# Designing a minibinder for a Sphingomonadaceae sigma factor

The target is a sigma-70 family RNA polymerase sigma factor from Sphingomonadaceae.

Target sequence: MAHHHDVSSCLARFVTRMRDRVSDDICAARIERYLAKSALEDGHPSREAAGETDPGINEAVARMDALTRGILILVVSQKMSVSEVARRFRMSEERVCRHFRRAVEMVAMGREDGSCN

Starting binder: GEEEEKEREVKKKLDELIEALEKAPTYSQKKKHAIALLKYAKRHPKEFKNLFPAVLAKLSRIIRSPPSITSPSALLLPSLAASIIAFYLKISQ

Structure prediction before any mutation:
């Protein structure tokens, strides 16, 4: 039988991972709802189509998880600061920055196909 | 011809600014170089459009240096990258 401390530690890490995953999904849903509302108010559904003229960026965006993709769009297309995203969507600035950094890295990897040598 | 030579000149200047940004010892100096980099890219939109993948790749590598994530400089580089991507998308329409 495993010691109580070892079992408790495993459960704590599992609970933390589940909590983070749920929190990411909630934040992503809020962002997607905001972006869908913004597209309707704009009356112009082609904002993502303008970004879609670059297949390297589109491929990278397609590989992103929903939260990372949402944060990229908010910062780049909606021109929100990291602080504004954090405040509006109830995230720490560190968390927003981490997801945006991940988005940038994924876009950069999609663009490194040998033309950068 | 002249267009390729200008693109190489722009590339060298962008690389110089990125290196200066990376090596700057203070937040104030890093911010100065970040502003200069964005301003220079905006003055050369045609050349920057072709150079965007290289610029972004270099910025991405600097961003991967994690000790700065919780410092003011950790926010500076993501903000610069966002501005660079936004400008690229604008000029690619």
């Amino acid at each position: 039988m495993a010691h109580h401390h070892d079992v408790s530690s495993c459960l704590a890490r599992f609970v933390t991972r589940m909590r983070d995953r749920v929190s990411d999904d909630i934040c992503a849903a809020r962002i997607e709802r905001y972006l869908a509302k913004s597209a309707l108010e704009d009356g112009h559904p082609s904002r993502e189509a303008a970004g879609e003229t670059d297949p390297g960026i589109n491929e990278a965006v397609a590989r992103m998880d929903a939260l990372t993709r949402g944060i990229l769009i908010l910062v780049v297309s909606q021109k929100m600061s990291v602080s504004e995203v954090a405040r509006r969507f109830r995230m720490s600035e560190e968390r927003v920055c981490r997801h945006f950094r991940r988005a940038v890295e994924m876009v950069a990897m999609g663009r490194e196909d040998g033309s950068c040598n | 011809g002249e267009e390729e030579e200008k693109e190489r000149e722009v590339k060298k200047k962008l690389d110089e600014l990125i290196e200066a940004l990376e090596k700057a010892p203070t937040y104030s100096q890093k911010k100065k170089h970040a502003i200069a980099l964005l301003k220079y890219a905006k003055r050369h939109p045609k050349e920057f459009k072709n150079l965007f993948p290289a610029v972004l790749a270099k910025l991405s590598r600097i961003i991967r240096s994690p000790p700065s994530i919780t410092s003011p400089s950790a926010l500076l580089l993501p903000s610069l990258a966002a501005s660079i991507i936004a400008f690229y998308l604008k000029i690619s329409q």

Every complex here is a computer model, so the binding outcomes are predictions rather than measurements.

## Polar contacts on helices 3 and 4

The first candidate combined R61Q and Y88L. Arg61, on binder helix 3, formed a salt bridge with the target's Glu112, while Tyr88, on helix 4, hydrogen-bonded to target Asp54 and leaned against Ile57. The candidate was predicted to bind worse than the starting design, and could not be placed reliably on the target. Glutamine lacks the charge and leucine the hydroxyl, so either loss could have been responsible.

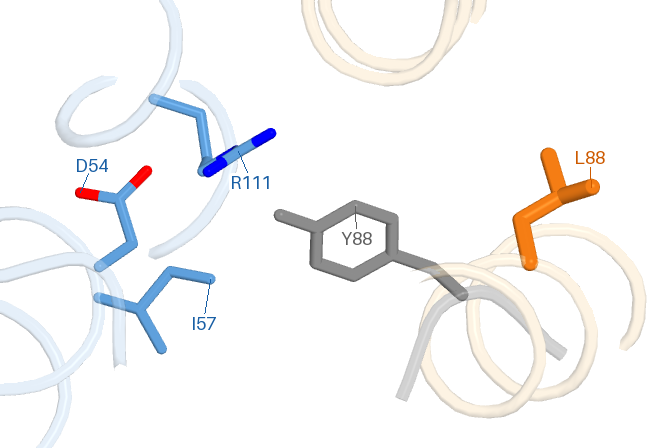
Y88L beside target Asp54, Ile57 and Arg111, with the old side chain in gray, the new one in orange and target residues in blue. These views use one predicted model apiece and draw its polar contacts as dashes; the text follows the consensus of the predictions, so the two can differ.

Next came R61D with I69T, changing the same arginine and a binder loop residue that grazed target Glu94. This was also a poorer predicted binder, with no trustworthy placement. Aspartate would put a negative charge near the target's Glu112, a plausible problem, though the loop swap may have contributed.

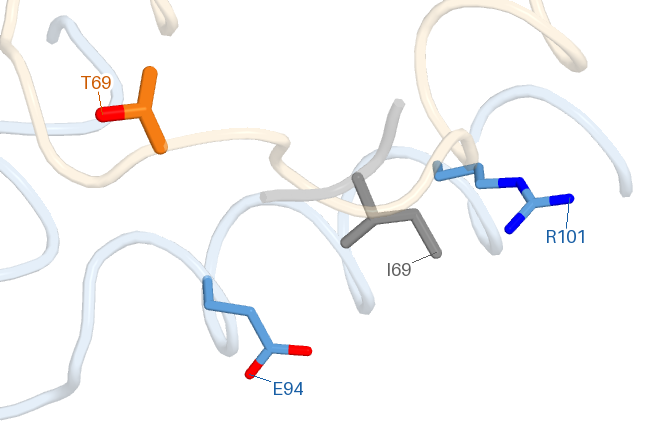
I69T laid onto the earlier design's pose, near target Glu94 and Arg101.

A57K and R64N both altered helix 3, where Ala57 rested against target Glu112 and Arg64 made a salt bridge with target Glu105. The pair was predicted to bind better and became the best design so far. Lys57 kept the contact with Glu112 and added a salt bridge, while Asn64 only brushed target Arg101 and Glu105. The new charge pair may have helped, as might removing a positive charge near Arg101.

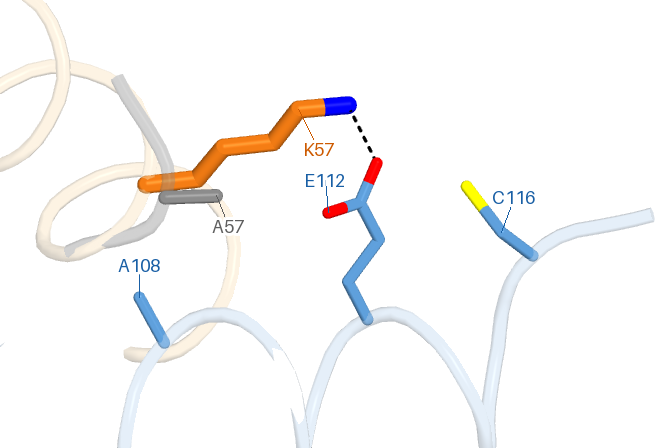
A57K with target Ala108, Glu112 and Cys116.

## Around the target's Phe100, Val104 and Arg111

K57H replaced that new lysine, and A82V enlarged a helix 4 alanine that sat against target Val75 and Phe100. Together they were expected to hurt badly, and the model found no dependable binding arrangement. Histidine is shorter than lysine and mostly uncharged, so it probably could not keep the salt bridge. Branched valine may also have crowded a snug hydrophobic contact.

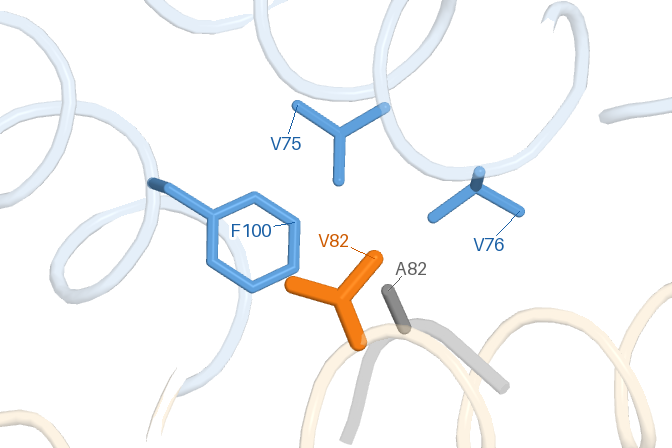
A82V laid onto the earlier design's pose, among target Val75, Val76 and Phe100.

A82V returned with S60T, at a helix 3 serine lightly touching target Val104, Glu105 and Ala108. The candidate was far inferior by the score and had no reliable placement. Lys57 was intact this time, which raised suspicion of Val82. However, threonine also adds a branch and sits less comfortably in a helix.

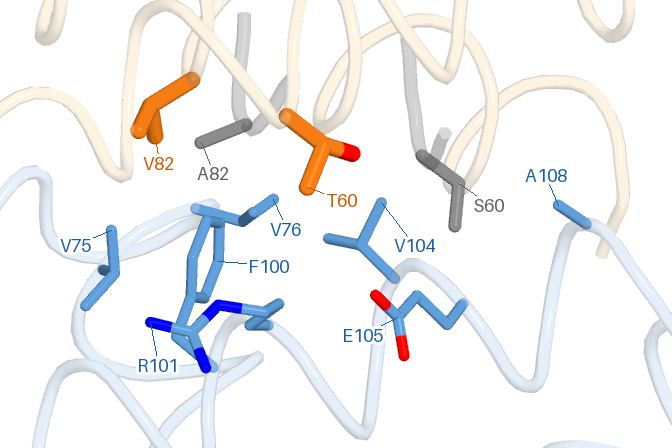
A82V and S60T with target Val75, Val76, Phe100, Arg101, Val104, Glu105 and Ala108.

The following candidate carried P53A and S79K. Binder Pro53 lay against target Arg111, and Ser79 on helix 4 had no consistent target contact. This was a better predicted binder, and both swaps were carried forward. Ala53 still met Arg111, Lys79 made no steady contact, and the binder's Phe52 gained one with target Val107. Removing the proline may have let helix 3 settle differently, although the lysine's share is unknown.

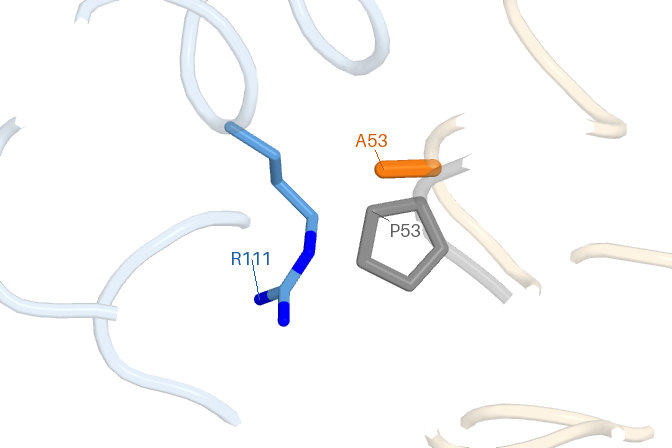
P53A next to target Arg111.

A82L and S92R changed two helix 4 residues with only light contacts: Ala82 now skimmed target Val75, Val76 and Phe100, and Ser92 skimmed Thr53 and Asp54. Predicted binding was much worse, and the complex was too uncertain to read contacts from. Leucine suits a hydrophobic patch chemically, but a light contact need not mean spare room. Either larger side chain could have been in the way.

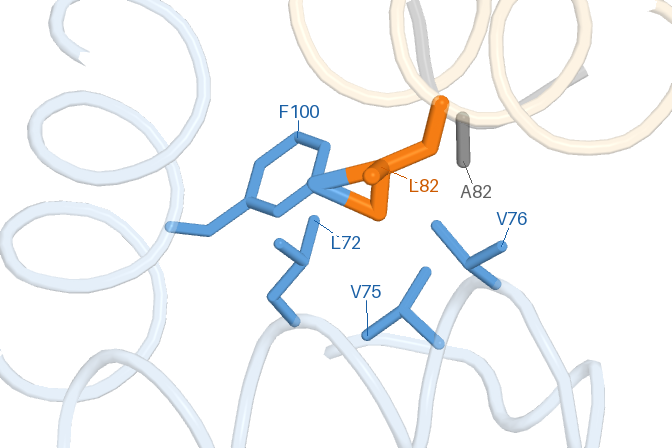
A82L among target Leu72, Val75, Val76 and Phe100.

## Around the target's Ile57

F52L was paired with S60A. The binder's Phe52 nestled against target Ile57, Val107 and Arg111, while Ser60 just reached Val104 and Glu105. The result was a far poorer predicted binder without a credible docking position. Leucine may not fill the space as the flat aromatic ring did, and the lost serine hydroxyl could also have mattered.

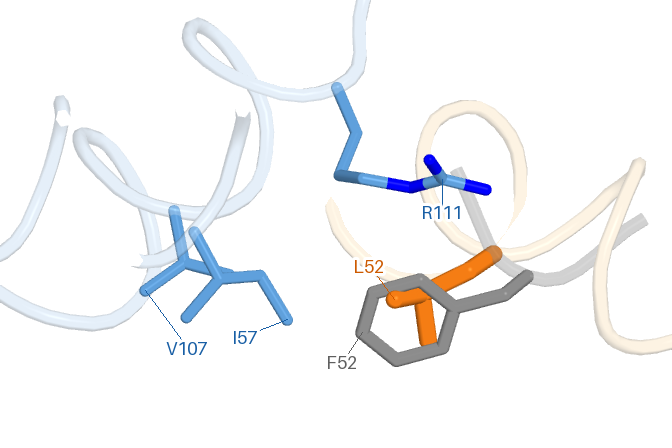
F52L with target Ile57, Val107 and Arg111.

A82D and L89R introduced charges on helix 4, replacing the alanine near target Val75, Val76 and Phe100 and a leucine lying against target Ile57. The combination was predicted to bind much worse, and its placement was unreliable. Burying a charge against nonpolar side chains costs it its surrounding water, a penalty that could have applied at both sites.

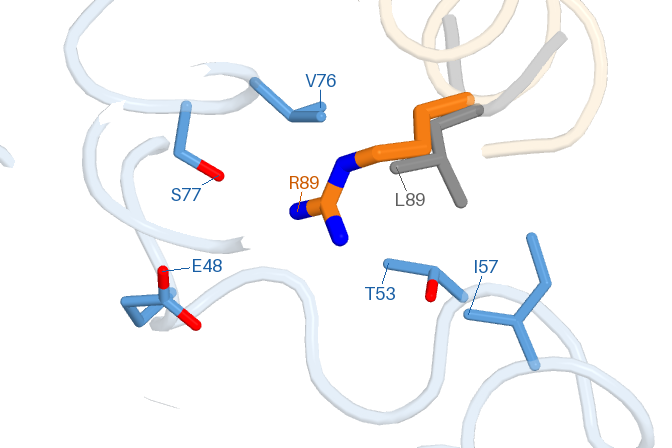
L89R laid onto the earlier design's pose, near target Glu48, Thr53, Ile57, Val76 and Ser77.

F52W enlarged the ring that met target Ile57, Val107 and Arg111, and I85P replaced a helix 4 isoleucine in contact with target Val76. This candidate was far inferior by the score, with no convincing complex. Proline lacks the backbone NH that a helix needs for hydrogen bonding, so it was a likely culprit. That left tryptophan's own effect unclear.

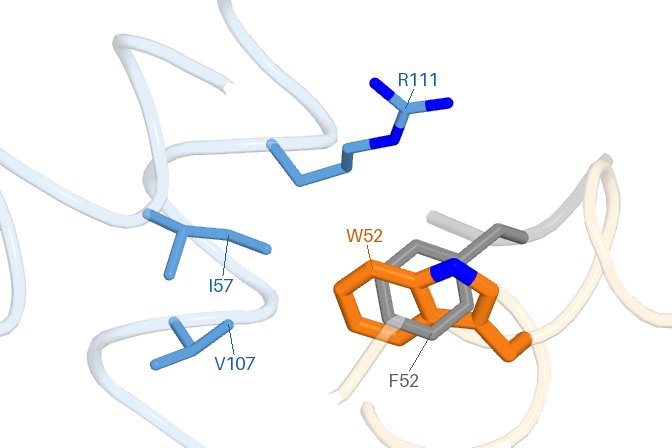
F52W with target Ile57, Val107 and Arg111.

Then came N64S and L89E. Binder Asn64 by now rested against target Arg101, and Leu89 still met Ile57. The swaps were expected to hurt greatly, and the binder's position was again uncertain. With charges of both signs faring poorly at position 89, losing the hydrophobic contact seemed a reasonable explanation, though the shorter Ser64 might have lost contact too.

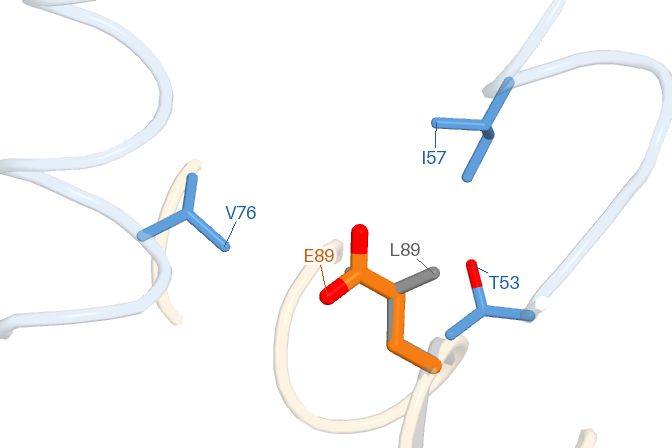
L89E laid onto the earlier design's pose, near target Thr53, Ile57 and Val76.

## Helix 4 and the loop before it

A54S changed a helix 3 residue with no regular target contact, and P78S changed a helix 4 proline that lay against target Phe100. The candidate was predicted to bind better and took over as the best design so far. Ser54 still had no steady contact, and Ser78 kept the one with Phe100. Elsewhere, binder Ile63 regained a backbone hydrogen bond to target Arg101, and Ile69 settled against target Cys97 and Arg98. Removing the proline perhaps eased helix 4 and the loop into place, but neither swap was tried alone.

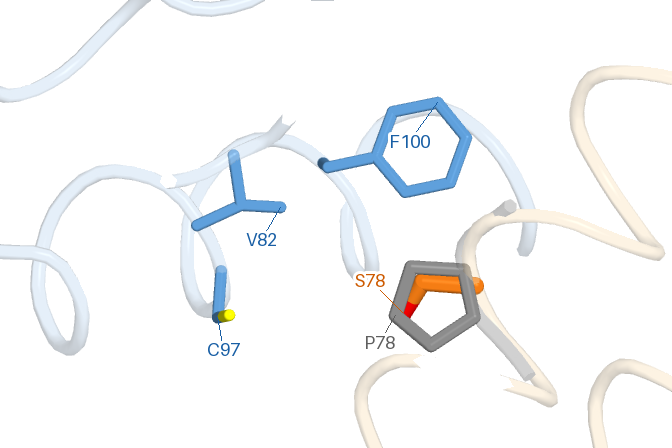
P78S with target Val82, Cys97 and Phe100.

N64S reappeared alongside A81Y. Binder Asn64 now only grazed target Arg101 and Glu105, while Ala81 sat directly against target Val104. This made a much poorer predicted binder, and no dependable complex emerged. Tyrosine was probably too large for the alanine's space, although Ser64 had now featured in two poor results and could not be cleared.

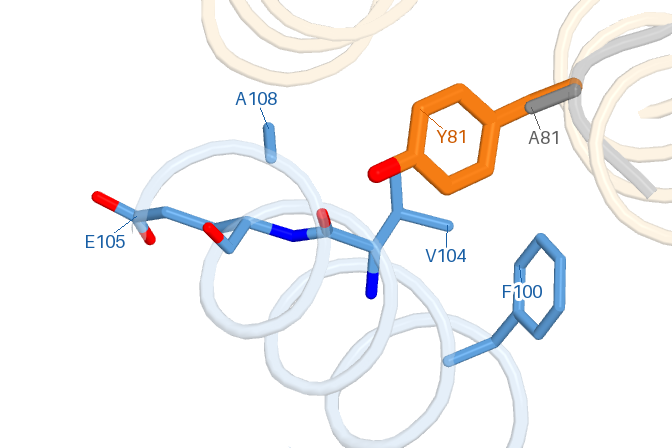
A81Y laid onto the earlier design's pose, near target Phe100, Val104, Glu105 and Ala108.

I69L and A86S came next. The loop's Ile69 contacted target Glu94, Cys97, Arg98 and Arg101, and binder Ala86 lightly touched target Val76. Predicted binding was about the same, so neither swap was kept. Leu69 held those contacts except Cys97, and Ser86 formed a hydrogen bond with the target's Lys79. That bond brought no net benefit, perhaps because it merely replaced bonds to water or offset the lost contact.

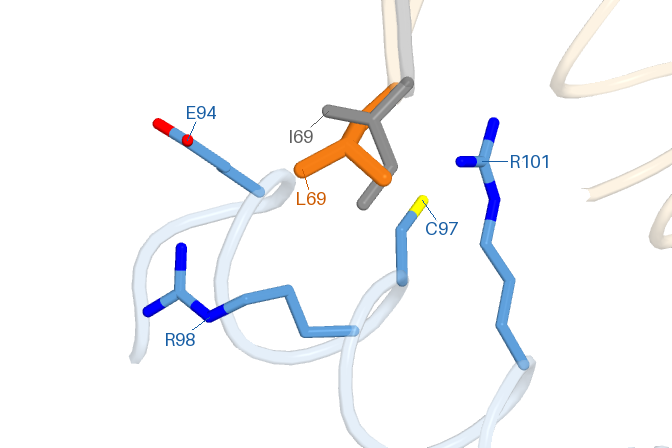
I69L with target Glu94, Cys97, Arg98 and Arg101.

The same loop swap, I69L, was then combined with K57A. By this stage binder Lys57 no longer bridged to Glu112 and only brushed target Ala108. The candidate was roughly level by the score and was not adopted. Ala57 kept the faint contact, and Leu69 met Glu94, Cys97 and Arg101 but not Arg98. The loop apparently accepted either hydrophobic residue, and the lysine seemed dispensable in this background.

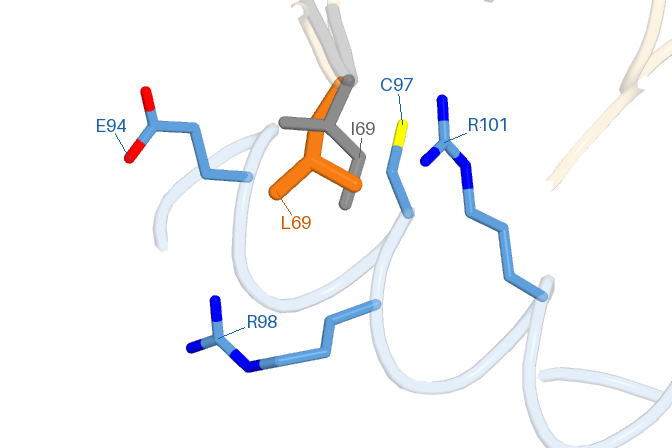
I69L, from the candidate that also carried K57A, beside target Glu94, Cys97, Arg98 and Arg101.

A74V and L89G altered binder Ala74, which just reached target Arg101, and Leu89, the neighbor of target Ile57. The pair was predicted to bind far worse. Val74 had no steady contact, and Gly89 left Ile57 and merely grazed target Gly51. Binder Asn64 gained a hydrogen bond to Arg101, but Ile69 lost Arg98. Glycine removes the hydrophobic side chain and tends to weaken helices, which fitted the earlier results at position 89, though valine may have shared the blame.

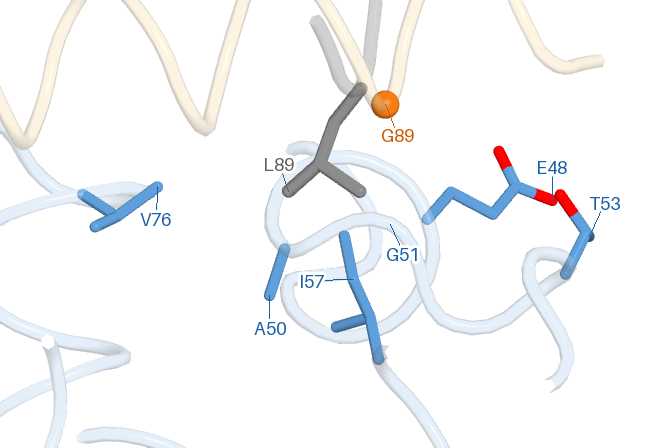
L89G with target Glu48, Ala50, Gly51, Thr53, Ile57 and Val76.

## What this target wants from a binder

The best design overall carried P53A, A54S, A57K, R64N, P78S and S79K. It was predicted to bind far better than the start, with a confidently modeled interface.

Final binder: GEEEEKEREVKKKLDELIEALEKAPTYSQKKKHAIALLKYAKRHPKEFKNLFASVLKKLSRIINSPPSITSPSALLLSKLAASIIAFYLKISQ

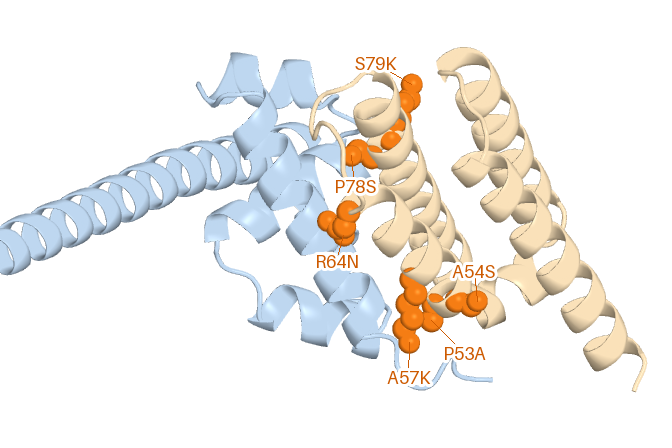
The final complex, with the target in pale blue, the binder in pale orange and side chains that differ from the start as orange spheres.

Since every candidate carried two swaps, preferences at single positions remain inferences. The predictions favor a largely hydrophobic binder face: Phe52 against target Ile57, Val107 and Arg111, Leu56 against Val104, Val107 and Ala108, Leu75 against Val82, Ile85 against Val76, and Leu89 against Ile57. They favor small residues where helix 4 meets the target's Phe100 and Val104, namely Ser78, Ala81 and Ala82.

The final model's hydrogen bonds ran from binder Tyr88 to target Asp54 and Arg111, and from a backbone contact between binder Ile63 and target Arg101. In the loop, isoleucine or leucine suited position 69, while Thr70 lay against target Glu93 and Glu94. Ser60 and Arg61 look worth keeping, as every candidate that changed either scored worse.

The predictions lean against extra bulk at binder positions 81 and 82, charge at 82 or 89, glycine at 89, and proline within the contacting helices.